The target was a DUF192 domain-containing protein from Alphaproteobacteria. Its binding site comprised a short helix, the loop following it, and neighbouring strand and loop residues, presenting hydrophobic side chains flanked by charged ones.

Target sequence: MPYVPLYVSSGNQRHRFDVQVADTPARQAIGLMFRRELAPSRGMLFDFSPGRVVRMWMKNTLVPLDMVFTDRGGHILWIEDMAEPGSLVPRGPSVPVFAVLELVGGTCSRLGIRVGDKLSHDLFKLAPVHPEASVREN

The starting binder was a nanobody (VHH): QVQLQESGGGLVEAGGSLRLSCLGSGLFSSLYAMGWFRQAPGKEREFVASIIEVFEDINYADSVKGRFTISRDNAKNTVYLQMSSLKPEDTAVYYCAGYRAGEDDVWGQGTQVTVSS

This is the structural model for those sequences.
Amino acid sequence: MPYVPLYVSSGNQRHRFDVQVADTPARQAIGLMFRRELAPSRGMLFDFSPGRVVRMWMKNTLVPLDMVFTDRGGHILWIEDMAEPGSLVPRGPSVPVFAVLELVGGTCSRLGIRVGDKLSHDLFKLAPVHPEASVREN
Amino acid sequence: QVQLQESGGGLVEAGGSLRLSCLGSGLFSSLYAMGWFRQAPGKEREFVASIIEVFEDINYADSVKGRFTISRDNAKNTVYLQMSSLKPEDTAVYYCAGYRAGEDDVWGQGTQVTVSS
Repeated sequence: MPYVPLYVSSGNQRHRFDVQVADTPARQAIGLMFRRELAPSRGMLFDFSPGRVVRMWMKNTLVPLDMVFTDRGGHILWIEDMAEPGSLVPRGPSVPVFAVLELVGGTCSRLGIRVGDKLSHDLFKLAPVHPEASVREN
Repeated sequence: QVQLQESGGGLVEAGGSLRLSCLGSGLFSSLYAMGWFRQAPGKEREFVASIIEVFEDINYADSVKGRFTISRDNAKNTVYLQMSSLKPEDTAVYYCAGYRAGEDDVWGQGTQVTVSS
């Protein structure tokens, strides 16, 4: 599964990550399960286009993660900081999100990534709007 | 439904090799990620290796990297763990596990591996 570039713009800085994209129900359900290591510059972008309320968890996840929830423009709506490995607590905002970016836990704090910052990736460039039911993802 | 059964455990001398098998029955193709875990007496169950079909990724615990190889044969509904350069600290019950979307994890009953010095 190839990694593709994704950028987070925060203040005057632009941070590059290389991400795998979870764009099918099966990939979204697995997410980063059973990954022994995740390099600080790597992550996973979950494609929930055209948008829905999403619950994320840490089932079978071996490393701590930051979870970054965005709208359809790639603007950060909510950050779950340092989600605990193995936690079954559902995480996420009560509003529809277009995508979730998962990074090594502590990355957002270390780089100063905040709510309101913007992700840049082809996913955000123009997607049809389509209502969706709630789904629990990893 | 899916059931998993491990086999291939036994007694082996340090430095030796052993191949564990995890045979699946039912909807084996529904398992999008599979792995091996182990539990030594008096210790917590620990991750050994995983094969993540939907991302084509394979992962190992640091303690087994370079010595163990996980593989999956969908035609035989089987996941393997090839173990080499075995050490006494590899002694444990080895469990196979599988994950599918929207369902509880599937676990086998375990197979004992004993590595003698």

Residues were numbered sequentially along each chain, not by an antibody convention. All structures and binding outcomes were computed, and none was measured.

At the start, the binder's CDR1, CDR2, CDR3 and framework surrounded target I30 and F34, while binder D57, K65 and D105 formed salt bridges with target R35, E37 and K59, respectively. Each step mutated the running best, initially this design.

## Step 1: N59->D and Y99->L

Following N59->D in CDR2 and Y99->L in CDR3, predicted affinity decreased relative to the running best. Binder N59 had hydrogen-bonded to the backbone of target F34, and Y99 had packed against target A29, I30, M33 and K59. The variant could not be placed reliably, and neither mutation could be blamed alone.

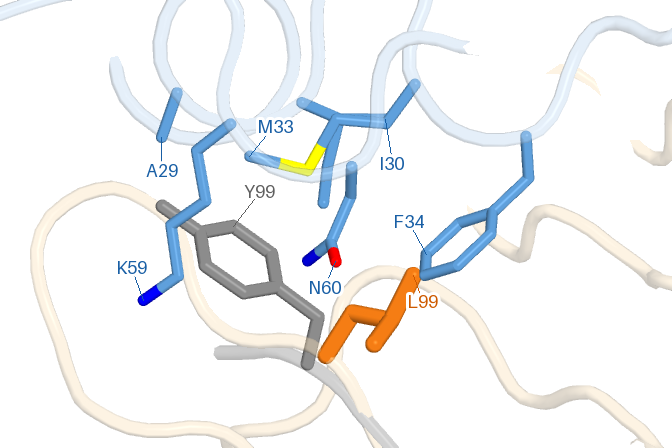
Y99->L laid onto the earlier pose near target I30, M33 and K59, with the old side chain gray, the new one orange and target residues blue. These views use one predicted model apiece and draw its polar contacts as dashes; a bond that most other predictions lack is treated as absent in the text.

## Step 2: Y32->F, I52->N and N59->Q

After Y32->F in CDR1 and I52->N and N59->Q in CDR2, the binder showed a predicted loss in affinity. Binder Y32 had rested on target A26 and I30, and I52 on target F34. No dependable pose emerged. A polar amide beside the F34 ring, or a longer hydrogen-bonding side chain at 59, may have fitted poorly.

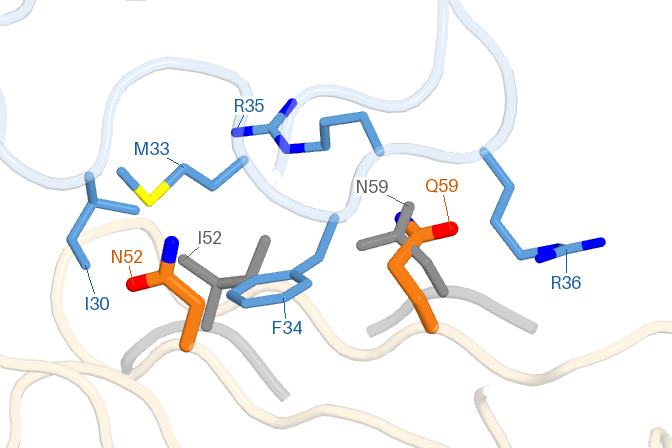
N59->Q and I52->N near target F34, R35 and R36.

## Step 3: I52->G and E103->N

Here I52->G and the CDR3 mutation E103->N lowered modelled binding. Binder E103 had only grazed target K59, whereas glycine at 52 removed a side chain that covered target F34. Lost packing was a plausible cause, although the pose was uncertain and the mutations were not separated.

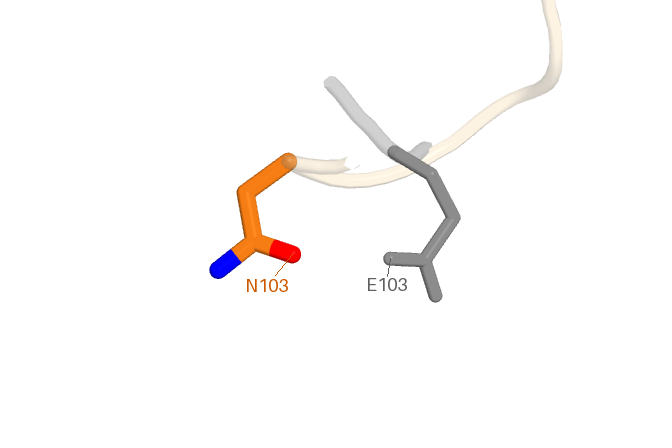
E103->N laid onto the earlier pose, with no target residue close enough to draw.

## Step 4: D57->R and Y99->R

The prediction for D57->R in CDR2 together with Y99->R was a loss of binding. Arginine at 57 replaced the acidic partner of target R35, and arginine at 99 put a charge where tyrosine had met the helix and target K59. Repulsion at either position could explain the result, but no reliable complex was obtained.

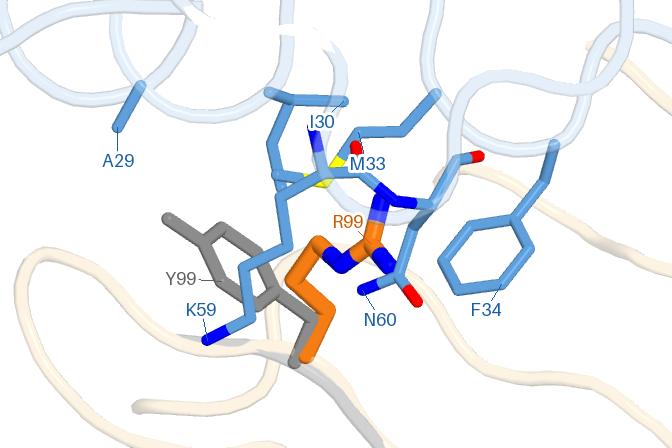
Y99->R laid onto the earlier pose near target I30, M33 and K59.

## Step 5: V54->L, F55->M and A101->S

V54->L and F55->M in CDR2, with A101->S in CDR3, made predicted binding weaker. Binder V54 had packed on target R27 and I30, and F55 on target M1, R27, I30, G31 and M44; A101 had scarcely reached target A29. Reshaping the CDR2 tip seemed the likelier cause, though the variant lacked a trustworthy pose.

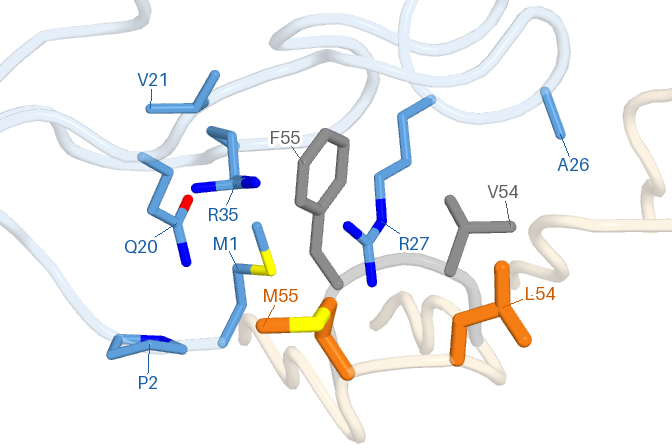
F55->M and V54->L laid onto the earlier pose near target M1, Q20 and R27.

## Step 6: D57->E

According to the prediction, the D57->E variant bound better than the running best, and it was carried forward. Glutamate preserved the packing and salt bridge with target R35 and added a hydrogen bond to target Q20. Its extra methylene apparently let the carboxylate reach both partners.

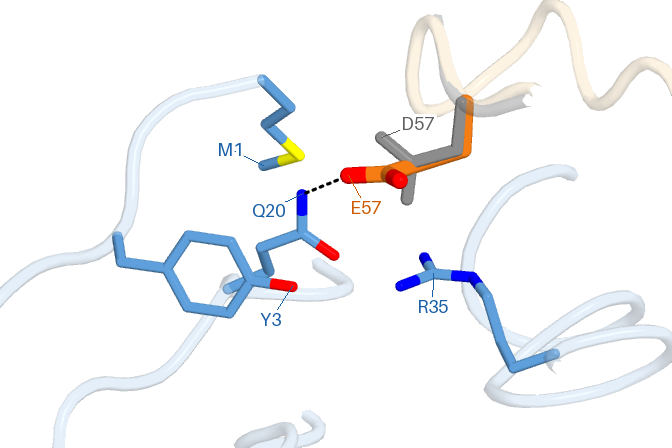
D57->E beside target Q20 and R35.

## Step 7: Y32->D, R100->K and G102->Y

With Y32->D and the CDR3 mutations R100->K and G102->Y, computed affinity increased, and all three were retained. Binder D32 kept contact with target I30 but not A26, which binder A101 now touched. Position 100 made no stable contact before or after. Unlike glycine, Y102 packed on target P25 and A29 and hydrogen-bonded to the P25 backbone.

Binder A33 lost contact with target I30, and binder Y99 with target K59. The new tyrosine may have outweighed these losses, but its effect was not isolated.

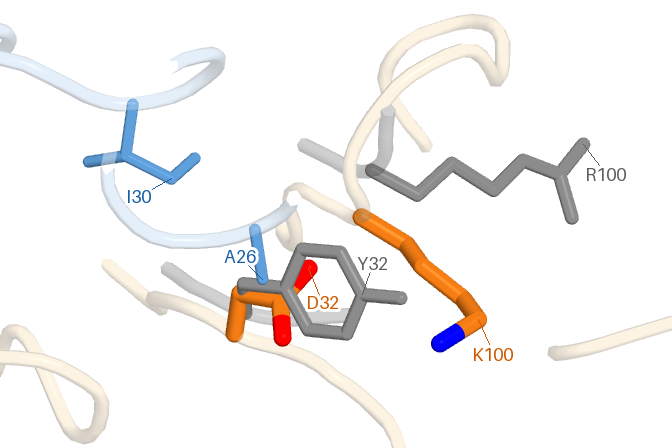
Y32->D and R100->K, with target A26 and I30.

## Step 8: A33->I and V54->A

After A33->I in CDR1 and V54->A, the binder showed a predicted gain in affinity and became the running best. Binder A33 had by then lacked stable contacts; isoleucine reached target I30, M33 and F34, plausibly filling a hydrophobic gap. Alanine at 54 gave up valine's packing but kept the backbone hydrogen bond to target R27. Binder F55 lost contact with target G31.

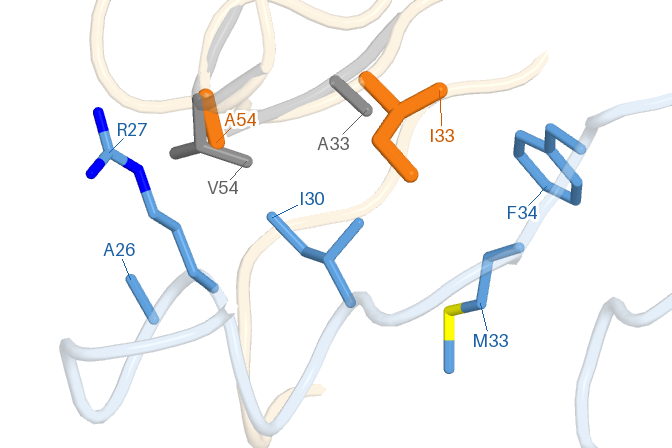
V54->A and A33->I near target R27, I30, M33 and F34.

## Step 9: E56->R

E56->R in CDR2 kept modelled binding about steady and was not adopted. Both side chains merely brushed target M1, suggesting that charge mattered little at this peripheral position. A new backbone hydrogen bond between binder E103 and target K59 brought no evident benefit.

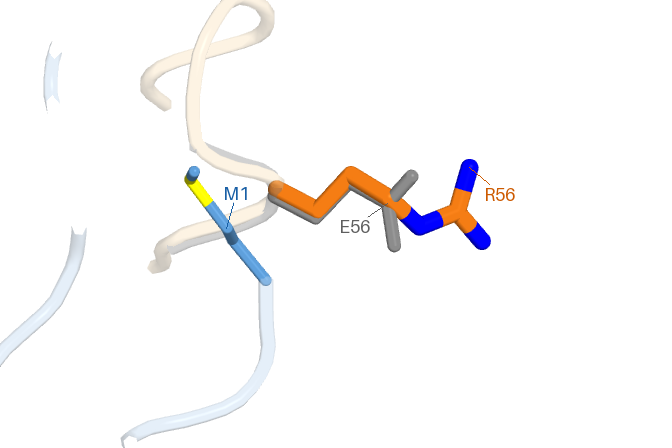
E56->R beside target M1.

## Step 10: M34->V and Y99->V

The prediction for M34->V in CDR1 with Y99->V was a gain in binding, and both were kept. Binder position 34 made no lasting target contact in either form. Valine at 99 packed on target F34, whereas tyrosine had lain against target I30 and M33. Binder A54 gained contact with target I30, and F55 regained target G31, while E57 lost its salt bridge to target R35. Better hydrophobic fit may have compensated, though neither mutation was tested alone.

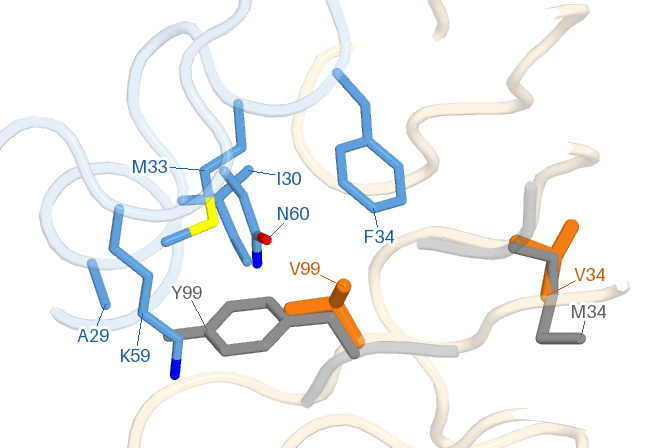
Y99->V and M34->V, with target I30, M33 and F34.

## Step 11: E57->S and N59->A

E57->S and N59->A made predicted binding much weaker. Binder E57 had hydrogen-bonded to target Q20, N59 now did so to the target R36 backbone, and both had packed on target R35. The shorter replacements made only glancing contacts, suggesting that this edge needed polar side chains with enough reach.

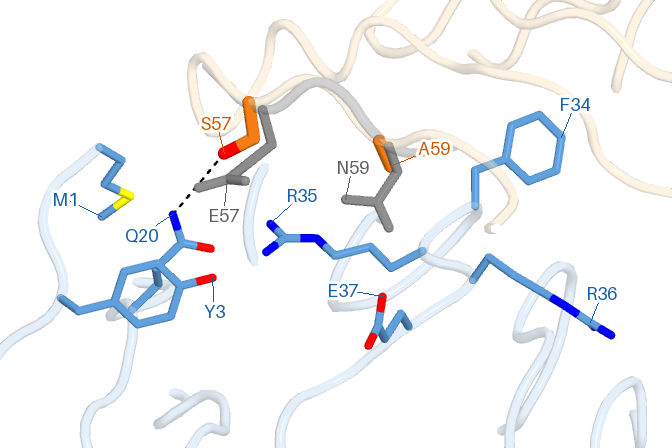
N59->A and E57->S near target Q20, R35 and R36.

## Step 12: F55->I

According to the prediction, the F55->I variant bound far worse than the running best. Binder F55 had packed among target M1, Q20, A22, R27, I30, G31 and M44, with a backbone-to-backbone hydrogen bond to M1. The variant had no reliable pose. A smaller, branched side chain probably could not replace the flat ring.

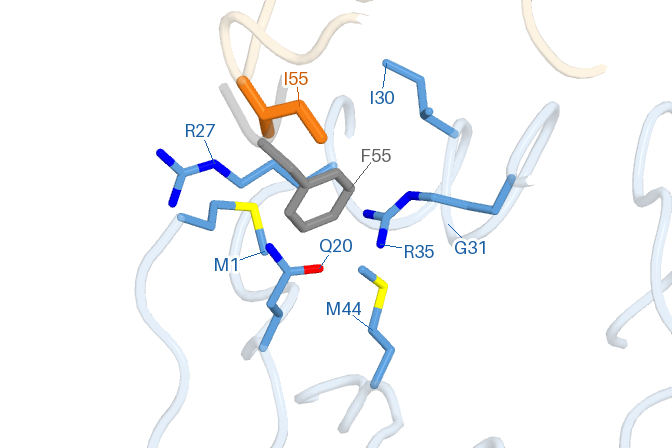
F55->I near target M1, R27, I30 and M44.

## Step 13: E56->K

Following E56->K, computed affinity was roughly maintained, and the running best stood. Lysine, like glutamate and arginine, only skimmed target M1, again consistent with little charge preference here.

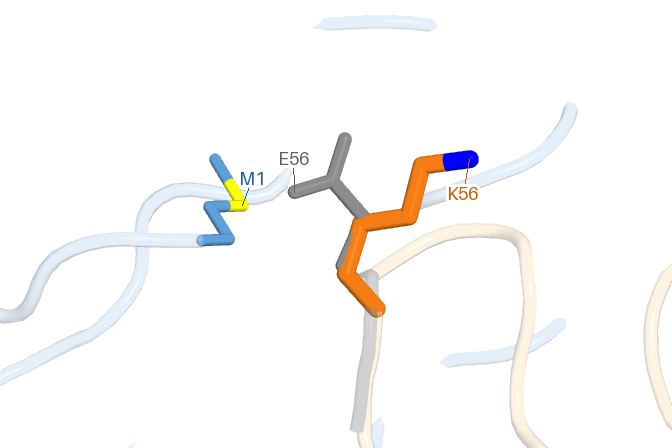
E56->K beside target M1.

## Step 14: D105->Y

After D105->Y in CDR3, the binder showed a large predicted loss in affinity. Aspartate had formed a salt bridge with target K59 and a hydrogen bond to target N60; tyrosine instead packed on target F34. Binder framework residues F37 and F47 lost contact with that ring, and binder I33 with target M33.

New contacts from binder I52 to target F34 and binder A101 to target I30, and a restored salt bridge from binder E57 to target R35, did not compensate. Tyrosine apparently both removed a polar anchor and disturbed the core.

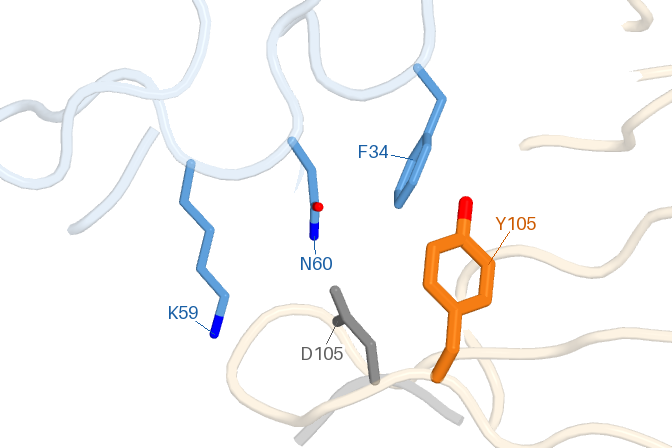
D105->Y near target F34, K59 and N60.

## Step 15: D32->Y, I58->L and V99->Y

Here D32->Y, the CDR2 mutation I58->L and V99->Y sharply lowered modelled binding, leaving no credible pose. Binder D32 had touched target I30, and V99 target F34, while I58 had no persistent contact. Both tyrosines had been accommodated in the starting design, so any crowding probably depended on intervening mutations such as A33->I. A contribution from I58->L could not be excluded.

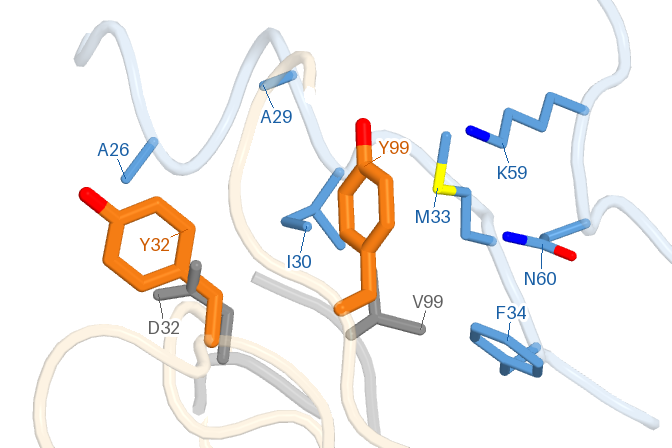
V99->Y and D32->Y near target A26, I30 and F34.

## Step 16: F55->L

The prediction for F55->L was a large loss of binding, with no dependable pose. Like isoleucine, leucine retained hydrophobicity but lacked the ring that had spanned target M1, I30, M44 and their neighbours. Together, these single mutations suggested that side-chain size and shape mattered here.

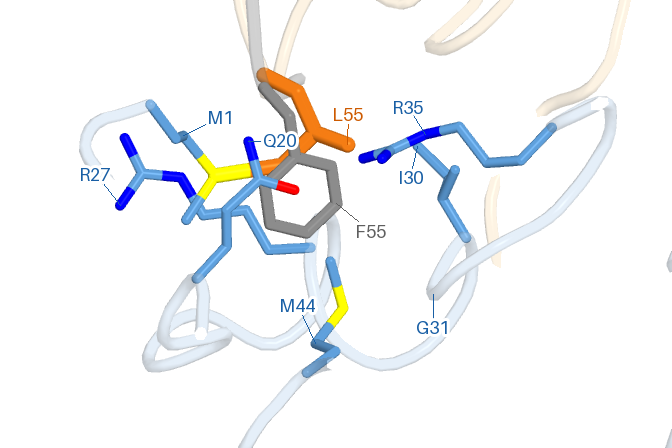
F55->L near target M1, R27, I30 and M44.

## Final design and target preferences

The overall best was the step 10 design, carrying Y32->D, A33->I, M34->V, V54->A, D57->E, Y99->V, R100->K and G102->Y. It was predicted to bind far better than the start, with a confidently modelled interface.

Final sequence: QVQLQESGGGLVEAGGSLRLSCLGSGLFSSLDIVGWFRQAPGKEREFVASIIEAFEEINYADSVKGRFTISRDNAKNTVYLQMSSLKPEDTAVYYCAGVKAYEDDVWGQGTQVTVSS

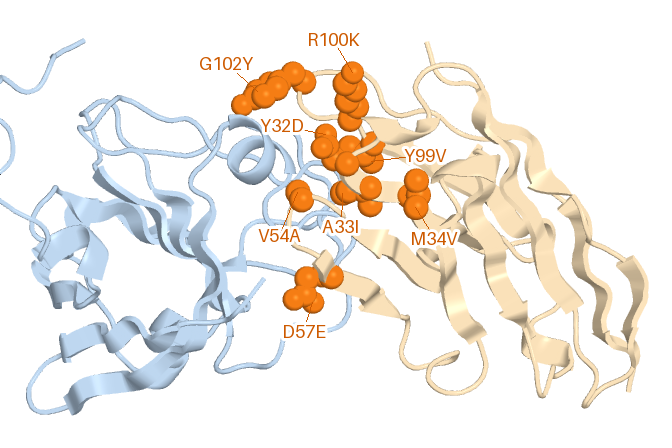
The final complex, with the target pale blue, the binder pale orange and side chains differing from the start as orange spheres.

The predictions favored a hydrophobic core around target I30, M33 and F34, supplied by binder I33, F37, F47 and V99, with S50 hydrogen-bonding to the F34 backbone. They also favored phenylalanine at binder 55, beside target M1 and M44. Small A54 and aromatic Y102 suited the helix, although each arrived with other mutations.

Around this core, the favored design placed binder E57 at target Q20, N59 at target R35 and R36, K65 at target E37, and D105 at target K59 and N60. Binder position 56 tolerated either charge. The clearest changes to avoid were leucine or isoleucine at 55, tyrosine at 105, and shortening 57 and 59 together. Combinations that restored tyrosines at 32 and 99, or removed the hydrophobic side chain at 52, were also disfavored.